Side-chain swaps in an antibody Fv against Athe_1143

The target is the nucleoid-associated protein Athe_1143 from Caldicellulosiruptor bescii: MAKNKFPGLGGGFNINQLQKQARKMQEEIEKLQEELNQREIEVSSGGGAVKVVINGKKEIKSIQILPEVVDPEDVETLQDLIVACVNEAIRKVDKMVEEEMQKVTGFGIPGLF

The starting Fv is: VH: QVQLQESGPGLVKPSETLSLTCTVSGFFGRTYLYHWVRQAPGKGLEWLGVIYYDGNTYYNTPFTSRLTISVDTSKNQFSLKLSSVTAADTAVYYCARQYFFLGLHWGQGTLVTVSS VL: EIVLTQSPDFQSVTPKEKVTITCRASQSIDIFLHWYQQKPDQSPKLLIKHASKLESGIPSRFSGSGSGTDFTLTINSLEAEDAATYYCQQQLLLPATFGQGTKLEIK

Structure prediction before any mutation:
Amino acid sequence: MAKNKFPGLGGGFNINQLQKQARKMQEEIEKLQEELNQREIEVSSGGGAVKVVINGKKEIKSIQILPEVVDPEDVETLQDLIVACVNEAIRKVDKMVEEEMQKVTGFGIPGLF
Amino acid sequence: QVQLQESGPGLVKPSETLSLTCTVSGFFGRTYLYHWVRQAPGKGLEWLGVIYYDGNTYYNTPFTSRLTISVDTSKNQFSLKLSSVTAADTAVYYCARQYFFLGLHWGQGTLVTVSS
Amino acid sequence: EIVLTQSPDFQSVTPKEKVTITCRASQSIDIFLHWYQQKPDQSPKLLIKHASKLESGIPSRFSGSGSGTDFTLTINSLEAEDAATYYCQQQLLLPATFGQGTKLEIK
Repeated sequence: MAKNKFPGLGGGFNINQLQKQARKMQEEIEKLQEELNQREIEVSSGGGAVKVVINGKKEIKSIQILPEVVDPEDVETLQDLIVACVNEAIRKVDKMVEEEMQKVTGFGIPGLF
Repeated sequence: QVQLQESGPGLVKPSETLSLTCTVSGFFGRTYLYHWVRQAPGKGLEWLGVIYYDGNTYYNTPFTSRLTISVDTSKNQFSLKLSSVTAADTAVYYCARQYFFLGLHWGQGTLVTVSS
Repeated sequence: EIVLTQSPDFQSVTPKEKVTITCRASQSIDIFLHWYQQKPDQSPKLLIKHASKLESGIPSRFSGSGSGTDFTLTINSLEAEDAATYYCQQQLLLPATFGQGTKLEIK
């Protein structure tokens, strides 16, 4: 069984130095998160039939649906397109946040200093 | 909202290995740390260990010889194996995740009973 | 290892009154303390992060304060649904540790 392997500052820093670095990193993360919370992205499904605008807080700002896909006789297709678009929007926000945060944290392990 | 769900056998015989899996229904990635915590009946919370997306782990001192935590990023899962269990290992086992320096968000928990 | 000591272990409380729970760390953890609520037969729920920041969806009657070694969770006007066990927690320094818990019951 592997022993504890976390890379980080543990052996080289006293607790006061670790706290200062944790506070600084957390402040940088919070600042970036506030910027990302306001950043909007647009995602579509069905070749543009459904478009979703979502922000970094995962708040859906708008859903646009082309009239051509609104068919009372085939509600299931519309539902599928909406589900697909919303799920992709959520996934893209998570990915955006991960990528932007890596610029601040580098290759370190988040939440440990 | 993300959901964490523990799964595995609810009954384990003494001296055998307790094995649990946590499935994460939301984003599983490098912005999070993944934890196991347990709670014996009527007792407080006991932290077991943490795993990062790359497989790095840290185990609580009493468990370093018996505990293995692993991750399967392709299935959005992380797992716990606790060997050589006794009645003292009877508890509700929780998985949880941590976003950077923030607090834990918990799964529903699963009771594991160690009994003959 | 950082030991977190809560006070009191148990408190019988009256609805609408103010309740205060304390957590003391064996060494400074700056603001990196979190509070959880656990109702019977439920998993813990995050209430307060970083000593004083209210988690989204948590009622404003909950508040937290403190830094360093001494921390306080306050319920300003207790409601019946607040009967639960409350835990403080840190994971800044591994191993992560929890306080022993404070159980609140309604009179």

Binder residues are marked HC (heavy chain) or LC (light chain), and unmarked residues belong to the target. Numbering is sequential along each chain and follows no antibody scheme.

At the start, the LC lies along a helical stretch from Ile15 to Glu30. The HC reaches this region too, along with a helix around Glu98, the N-terminal loop around Phe6 and the hydrophobic tail ending at Phe113. All structures and binding changes here come from computation, with no laboratory measurement. Each variant is built on and compared with the template, meaning the best design so far.

1. With alanine in place of HC Tyr32 and serine in place of HC Tyr52, the Fv is predicted to bind worse. HC Tyr32 has no steady target contact, but HC Tyr52 rests on Ile109 and Pro110, which serine is probably too small to cover. The variant cannot be placed reliably, so its contacts are unknown.

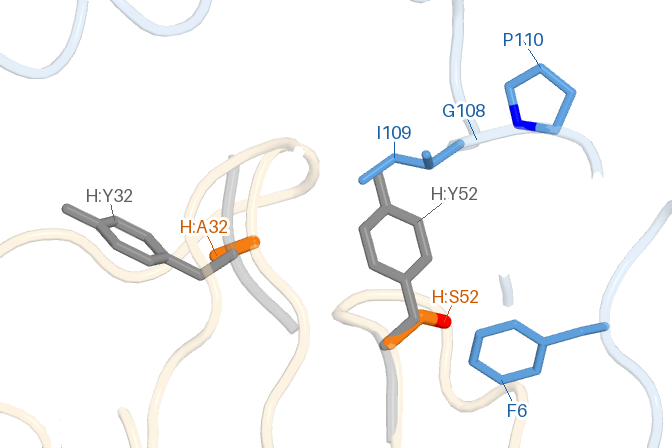
Serine at HC 52 and alanine at HC 32 are orange, the old side chains gray, and target Phe6, Ile109 and Pro110 blue. Throughout, dashed lines are the polar contacts of just the one model drawn; only those that persist from model to model count as bonds in the text.

2. Histidine in place of HC Tyr59, with proline in place of LC Asp30, ranks far worse. HC Tyr59 makes a backbone hydrogen bond to Asn4, while LC Asp30 touches Gln19 and forms a salt bridge with Arg23. The new pose is uncertain, but proline cannot supply that charge and may distort the loop.

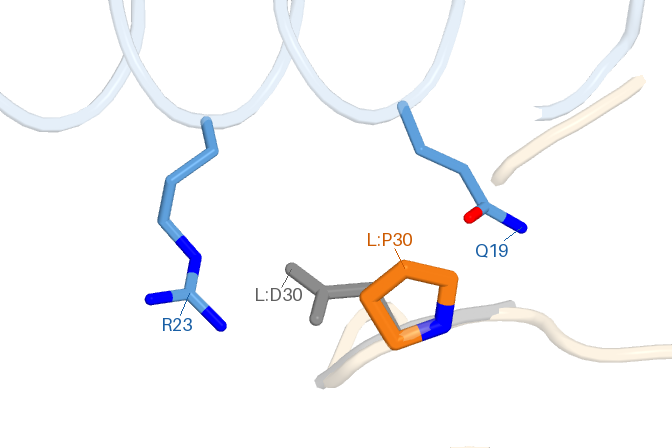
Proline at LC 30, overlaid on the template's pose, with target Gln19 and Arg23.

3. Methionine in place of HC Phe101, with asparagine in place of LC Phe32, is predicted to be strongly deleterious. Both original rings lie against Ala22 and Gln26, and HC Phe101 also reaches Met25 and the tail. Losing two broad surfaces plausibly loosens the hold on this helix, though no dependable pose confirms it.

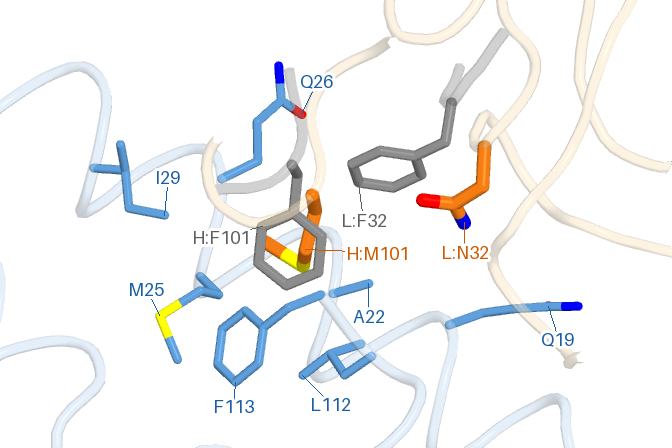
Methionine at HC 101 and asparagine at LC 32, with target Ala22, Met25 and Gln26.

4. Lysine in place of LC His50 and phenylalanine in place of LC Leu93 together reduce predicted binding. The histidine contacts Gln26, and the leucine Ile15 and Leu18. A ring may be too bulky for the latter patch, but the variant's geometry is unresolved.

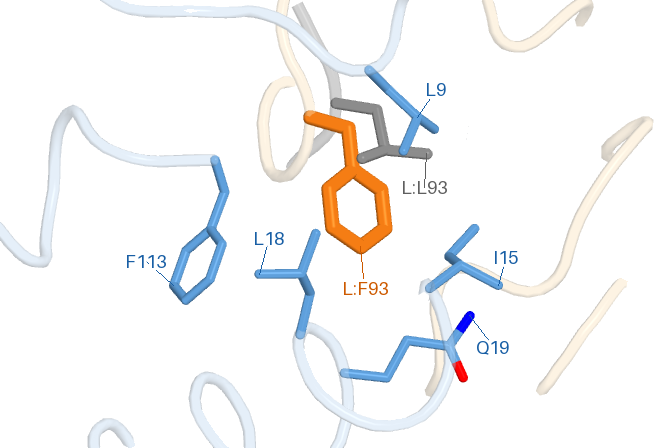
Phenylalanine at LC 93, with target Ile15 and Leu18.

5. Tryptophan in place of HC Leu33, with valine in place of LC Leu93, ranks better and becomes the template. HC Leu33 touches Ile109, Gly111 and Leu112, whereas tryptophan spans Phe6, Ile109 and Pro110 and hydrogen-bonds to the Pro110 backbone. Valine keeps Ile15 but gives up Leu18. A large ring with a hydrogen-bond donor seems suited to the tail, although neither swap is tested alone.

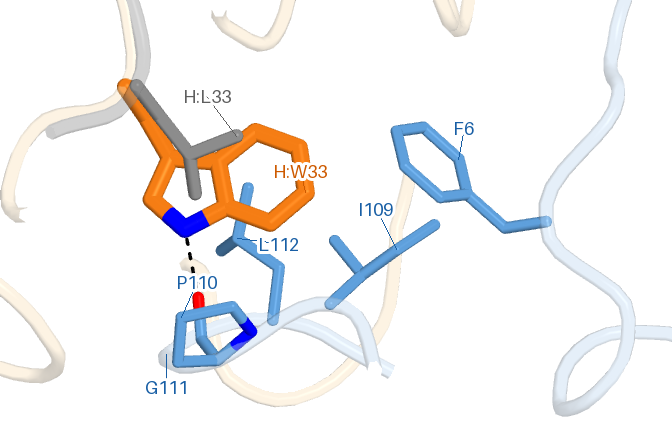
Tryptophan at HC 33, with target Phe6, Ile109 and Pro110.

6. For tyrosine in place of HC Thr31 and lysine in place of HC Val50, the predicted effect is strongly negative. The threonine sits against Glu98, and the valine only grazes Phe6. Crowding, or a charge near hydrophobic residues, could be responsible, but there is no trustworthy pose to check.

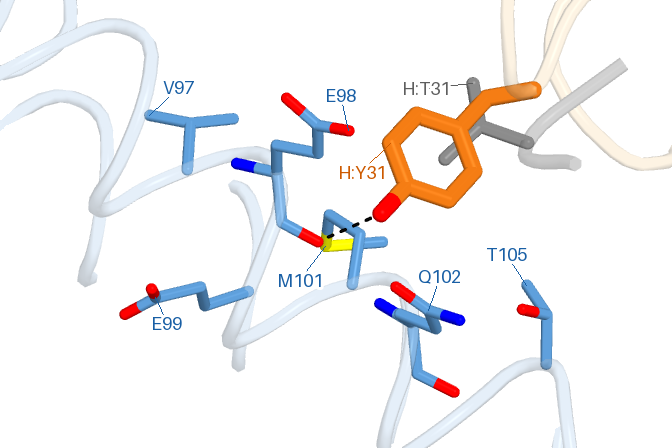
Tyrosine at HC 31, with target Glu98, Met101 and Gln102.

7. Tyrosine in place of HC Phe101, with asparagine in place of HC Leu102, is predicted to be beneficial, and both swaps are kept. The new ring retains Ala22, Met25, Gln26 and Gly111 but loses Ile29 and Phe113. HC 102 only brushes Gln26 before and after. These contacts do not explain the gain.

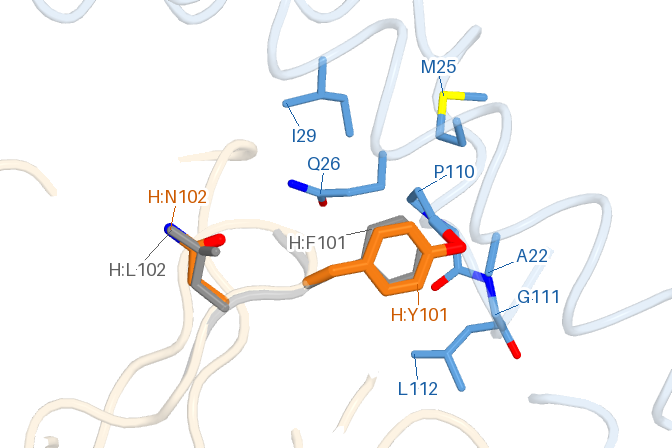
Tyrosine at HC 101 and asparagine at HC 102, with target Ala22, Met25 and Gln26.

8. With asparagine in place of HC Tyr99 and glutamate in place of LC Asp30, predicted binding is greatly reduced. The tyrosine lies against Gln33 and hydrogen-bonds to it, while the aspartate pairs with Arg23. Since the swaps preserve hydrogen-bonding ability and charge, side-chain length may be the issue, though the new arrangement is uncertain.

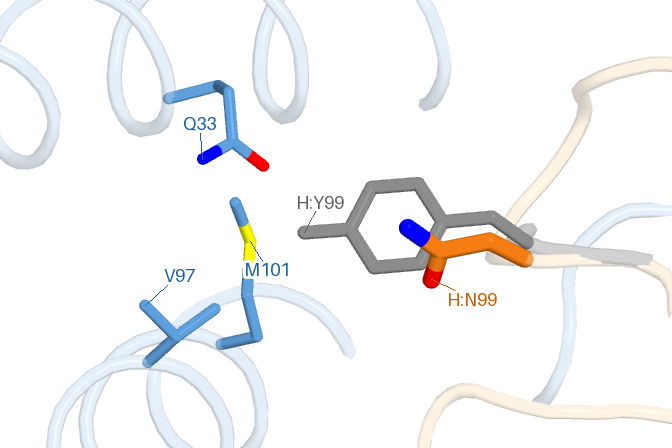
Asparagine at HC 99, overlaid on the template's pose, with target Gln33, Val97 and Met101.

9. Serine in place of HC Tyr99, with isoleucine in place of LC Val93, ranks far worse. Isoleucine touches Ile15 just as valine does, but serine loses Gln33, and HC contacts with Lys3 and Asn4 also disappear. Together with variant 8, this suggests that small polar residues lack the reach needed at HC 99.

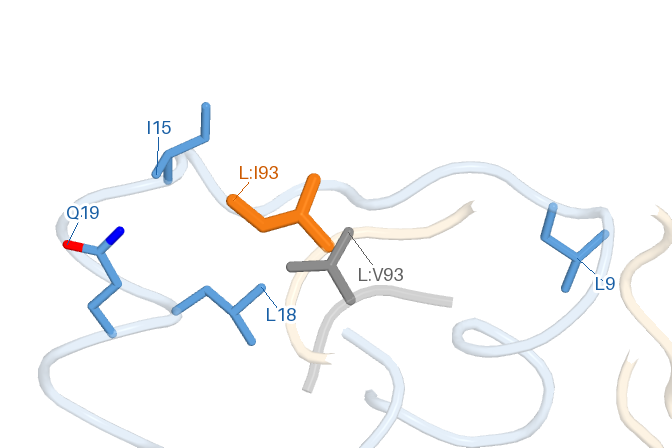
Isoleucine at LC 93, with target Ile15 and Leu18.

10. The variant with proline in place of HC Tyr59 and histidine in place of HC Tyr101 is predicted to bind worse. The pose shifts, and histidine trades Ala22, Met25, Gln26 and Gly111 for Phe113. Proline loses Lys3 and the backbone hydrogen bond to Asn4, perhaps because it has no amide hydrogen to donate.

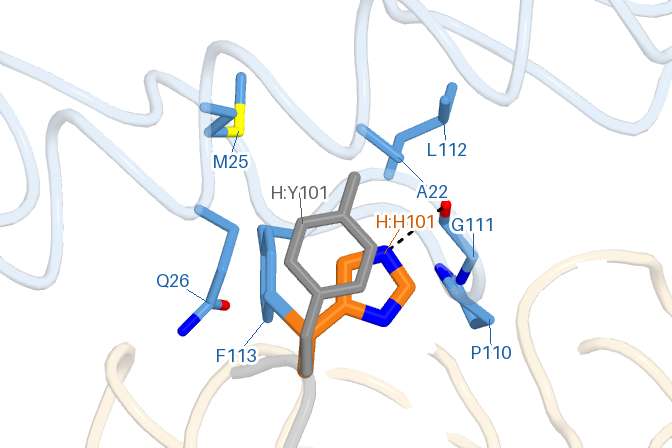
Histidine at HC 101, with target Met25, Gln26 and Phe113.

11. With valine in place of HC Thr31 and aspartate in place of LC Ser28, predicted binding is improved, giving a new template. Aspartate keeps serine's hydrogen bonds to Gln19. Valine keeps Glu98 and adds Phe107, plausibly because a methyl group suits that ring better than a hydroxyl does. Elsewhere, HC Arg30 gains Phe107, HC Phe27 gains Lys95, and HC Trp33 bonds to the Leu112 backbone. Either swap could contribute.

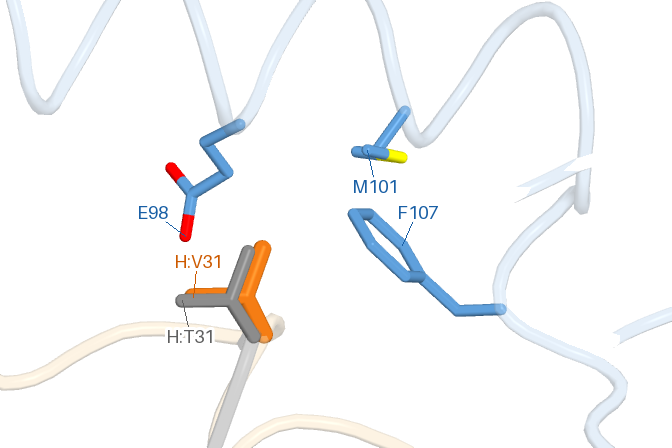
Valine at HC 31, with target Glu98, Met101 and Phe107.

12. Aspartate in place of HC Gly29, with isoleucine in place of LC Leu94, is predicted to be highly deleterious. LC 94 contacts Phe113 either way. Where glycine just grazes Glu98, aspartate brings a like charge close, and repulsion may outweigh its new hydrogen bond to Gln102. HC Arg30 loses its backbone bond to Glu98, and HC Phe27 leaves Asp94 and Lys95.

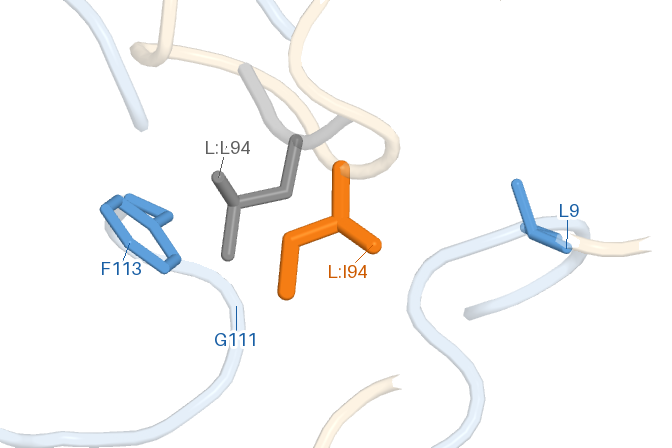
Isoleucine at LC 94, with target Leu9, Gly111 and Phe113.

13. Tyrosine in place of HC Phe27, with histidine in place of HC Phe100, ranks worse. Tyrosine adds a hydrogen bond to Glu98 but loses Lys95. Histidine holds Ile29 and Met101 yet releases Phe107 and Ile109, suggesting that a smaller, polar ring fits this hydrophobic cluster less well.

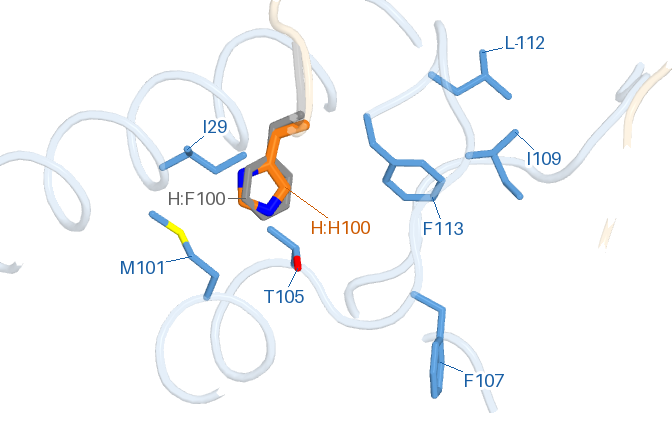
Histidine at HC 100, with target Ile29, Met101, Phe107 and Ile109.

14. Given lysine in place of HC Phe27 and aspartate in place of HC Thr57, the Fv is predicted to bind much worse. The ring's packing across Asp94, Lys95 and Glu98 shrinks to a glancing contact with Glu98. HC 57 loses its backbone pairing with Lys5, and the pose moves. A complementary charge at HC 27 apparently cannot offset these losses.

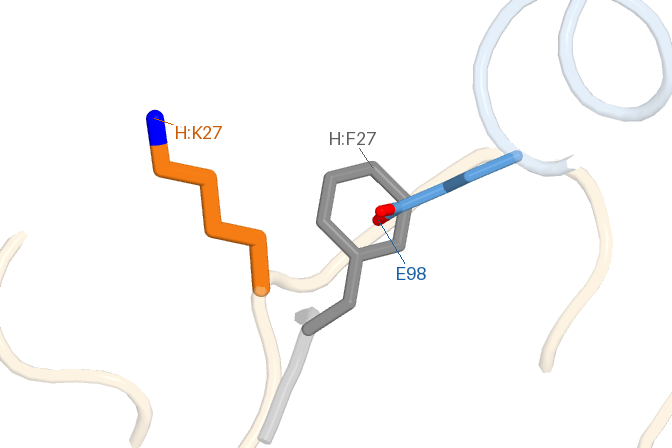
Lysine at HC 27, with target Glu98 and the template overlaid on the new pose.

15. Phenylalanine in place of HC Tyr101, with tyrosine in place of LC Leu92, has a negative predicted effect. Phenylalanine keeps the helix contacts but exchanges Ile109 and Leu112 for Gly111 and Phe113, and it lacks the hydrogen bond that this template makes to the Pro110 backbone. LC Tyr92 gives up Leu18 for Ala22 and a bond to the Gln19 backbone. Like variant 7, this hints that the hydroxyl at HC 101 helps, without isolating it.

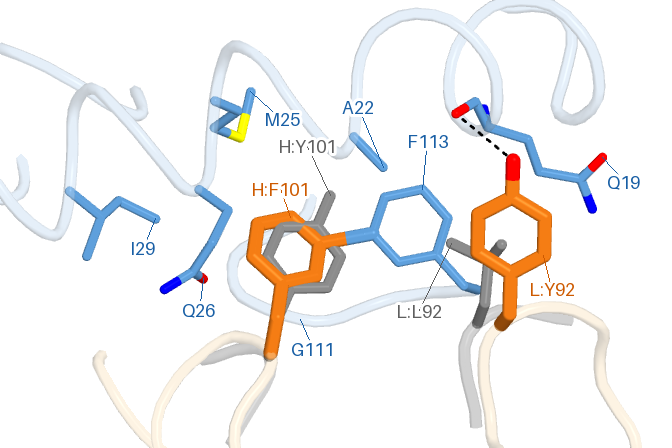
Phenylalanine at HC 101 and tyrosine at LC 92, with target Gln19, Ala22 and Met25.

16. With isoleucine in place of LC Phe32 and lysine in place of LC Leu94, predicted binding is sharply reduced. Isoleucine loses the ring's contacts with Ala22, Arg23 and Gln26. Lysine keeps Phe113 and adds Phe6, but sets a charge among nonpolar groups. Either could be costly, and variant 3 is also consistent with a need for the LC 32 ring.

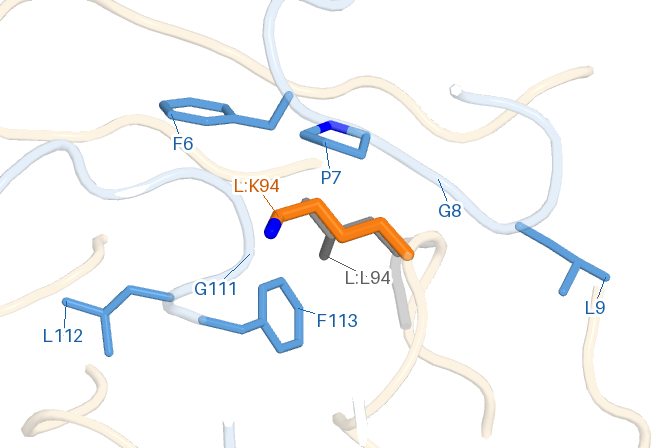
Lysine at LC 94, with target Phe6 and Phe113.

17. Aspartate in place of HC Asn56, with asparagine in place of HC Tyr101, ranks far worse. HC 56 stays against Lys5 and Phe6. At HC 101, broad packing across helix and tail gives way to a hydrogen bond with Gln26 and contact with Phe113, so the missing ring is the likelier cause.

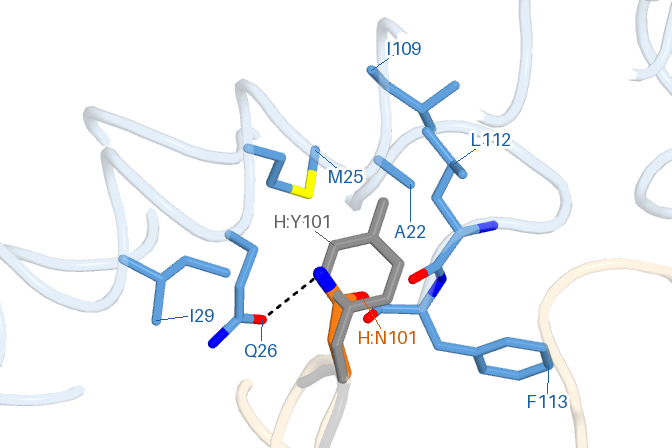
Asparagine at HC 101, with target Met25, Gln26 and Phe113.

The best design overall is variant 11, which is predicted to bind far better than the start and has a confidently modelled interface. It carries HC Val31, HC Trp33, HC Tyr101, HC Asn102, LC Asp28 and LC Val93: VH: QVQLQESGPGLVKPSETLSLTCTVSGFFGRVYWYHWVRQAPGKGLEWLGVIYYDGNTYYNTPFTSRLTISVDTSKNQFSLKLSSVTAADTAVYYCARQYFYNGLHWGQGTLVTVSS VL: EIVLTQSPDFQSVTPKEKVTITCRASQDIDIFLHWYQQKPDQSPKLLIKHASKLESGIPSRFSGSGSGTDFTLTINSLEAEDAATYYCQQQLVLPATFGQGTKLEIK

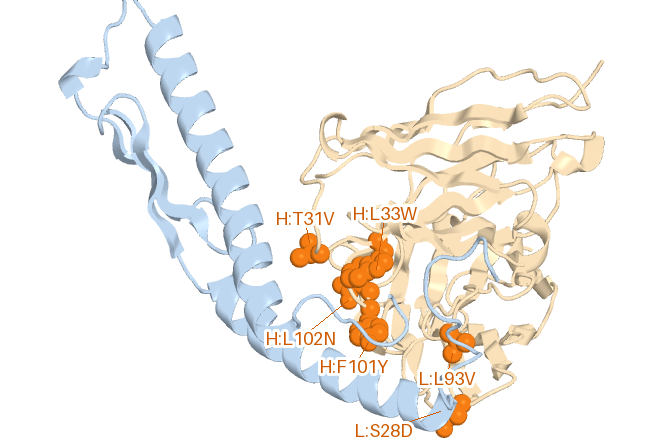
The whole final complex, with the target pale blue, the binder pale orange and side chains that differ from the start as orange spheres.

Because the swaps come in pairs, preferences at single positions remain inferences. The predictions favor an aromatic core: tryptophan at HC 33 against the tail, phenylalanine at HC 100 among Ile29, Met101, Phe107 and Ile109, and tyrosine at HC 101 between helix and tail. Rings that also hydrogen-bond to the tail's backbone seem especially suitable.

Around this core, they favor phenylalanine at HC 27 and LC 32, tyrosine at HC 99 to reach Gln33, compact valines at HC 31 and LC 93, and aspartate at LC 30 opposite Arg23. They also favor intact backbone bonds from HC 57 and HC 59 to the target's N-terminal loop. They disfavor shrinking the contact rings, proline at HC 59 or LC 30, an acidic residue beside Glu98, and lysine near Phe6 and Phe113.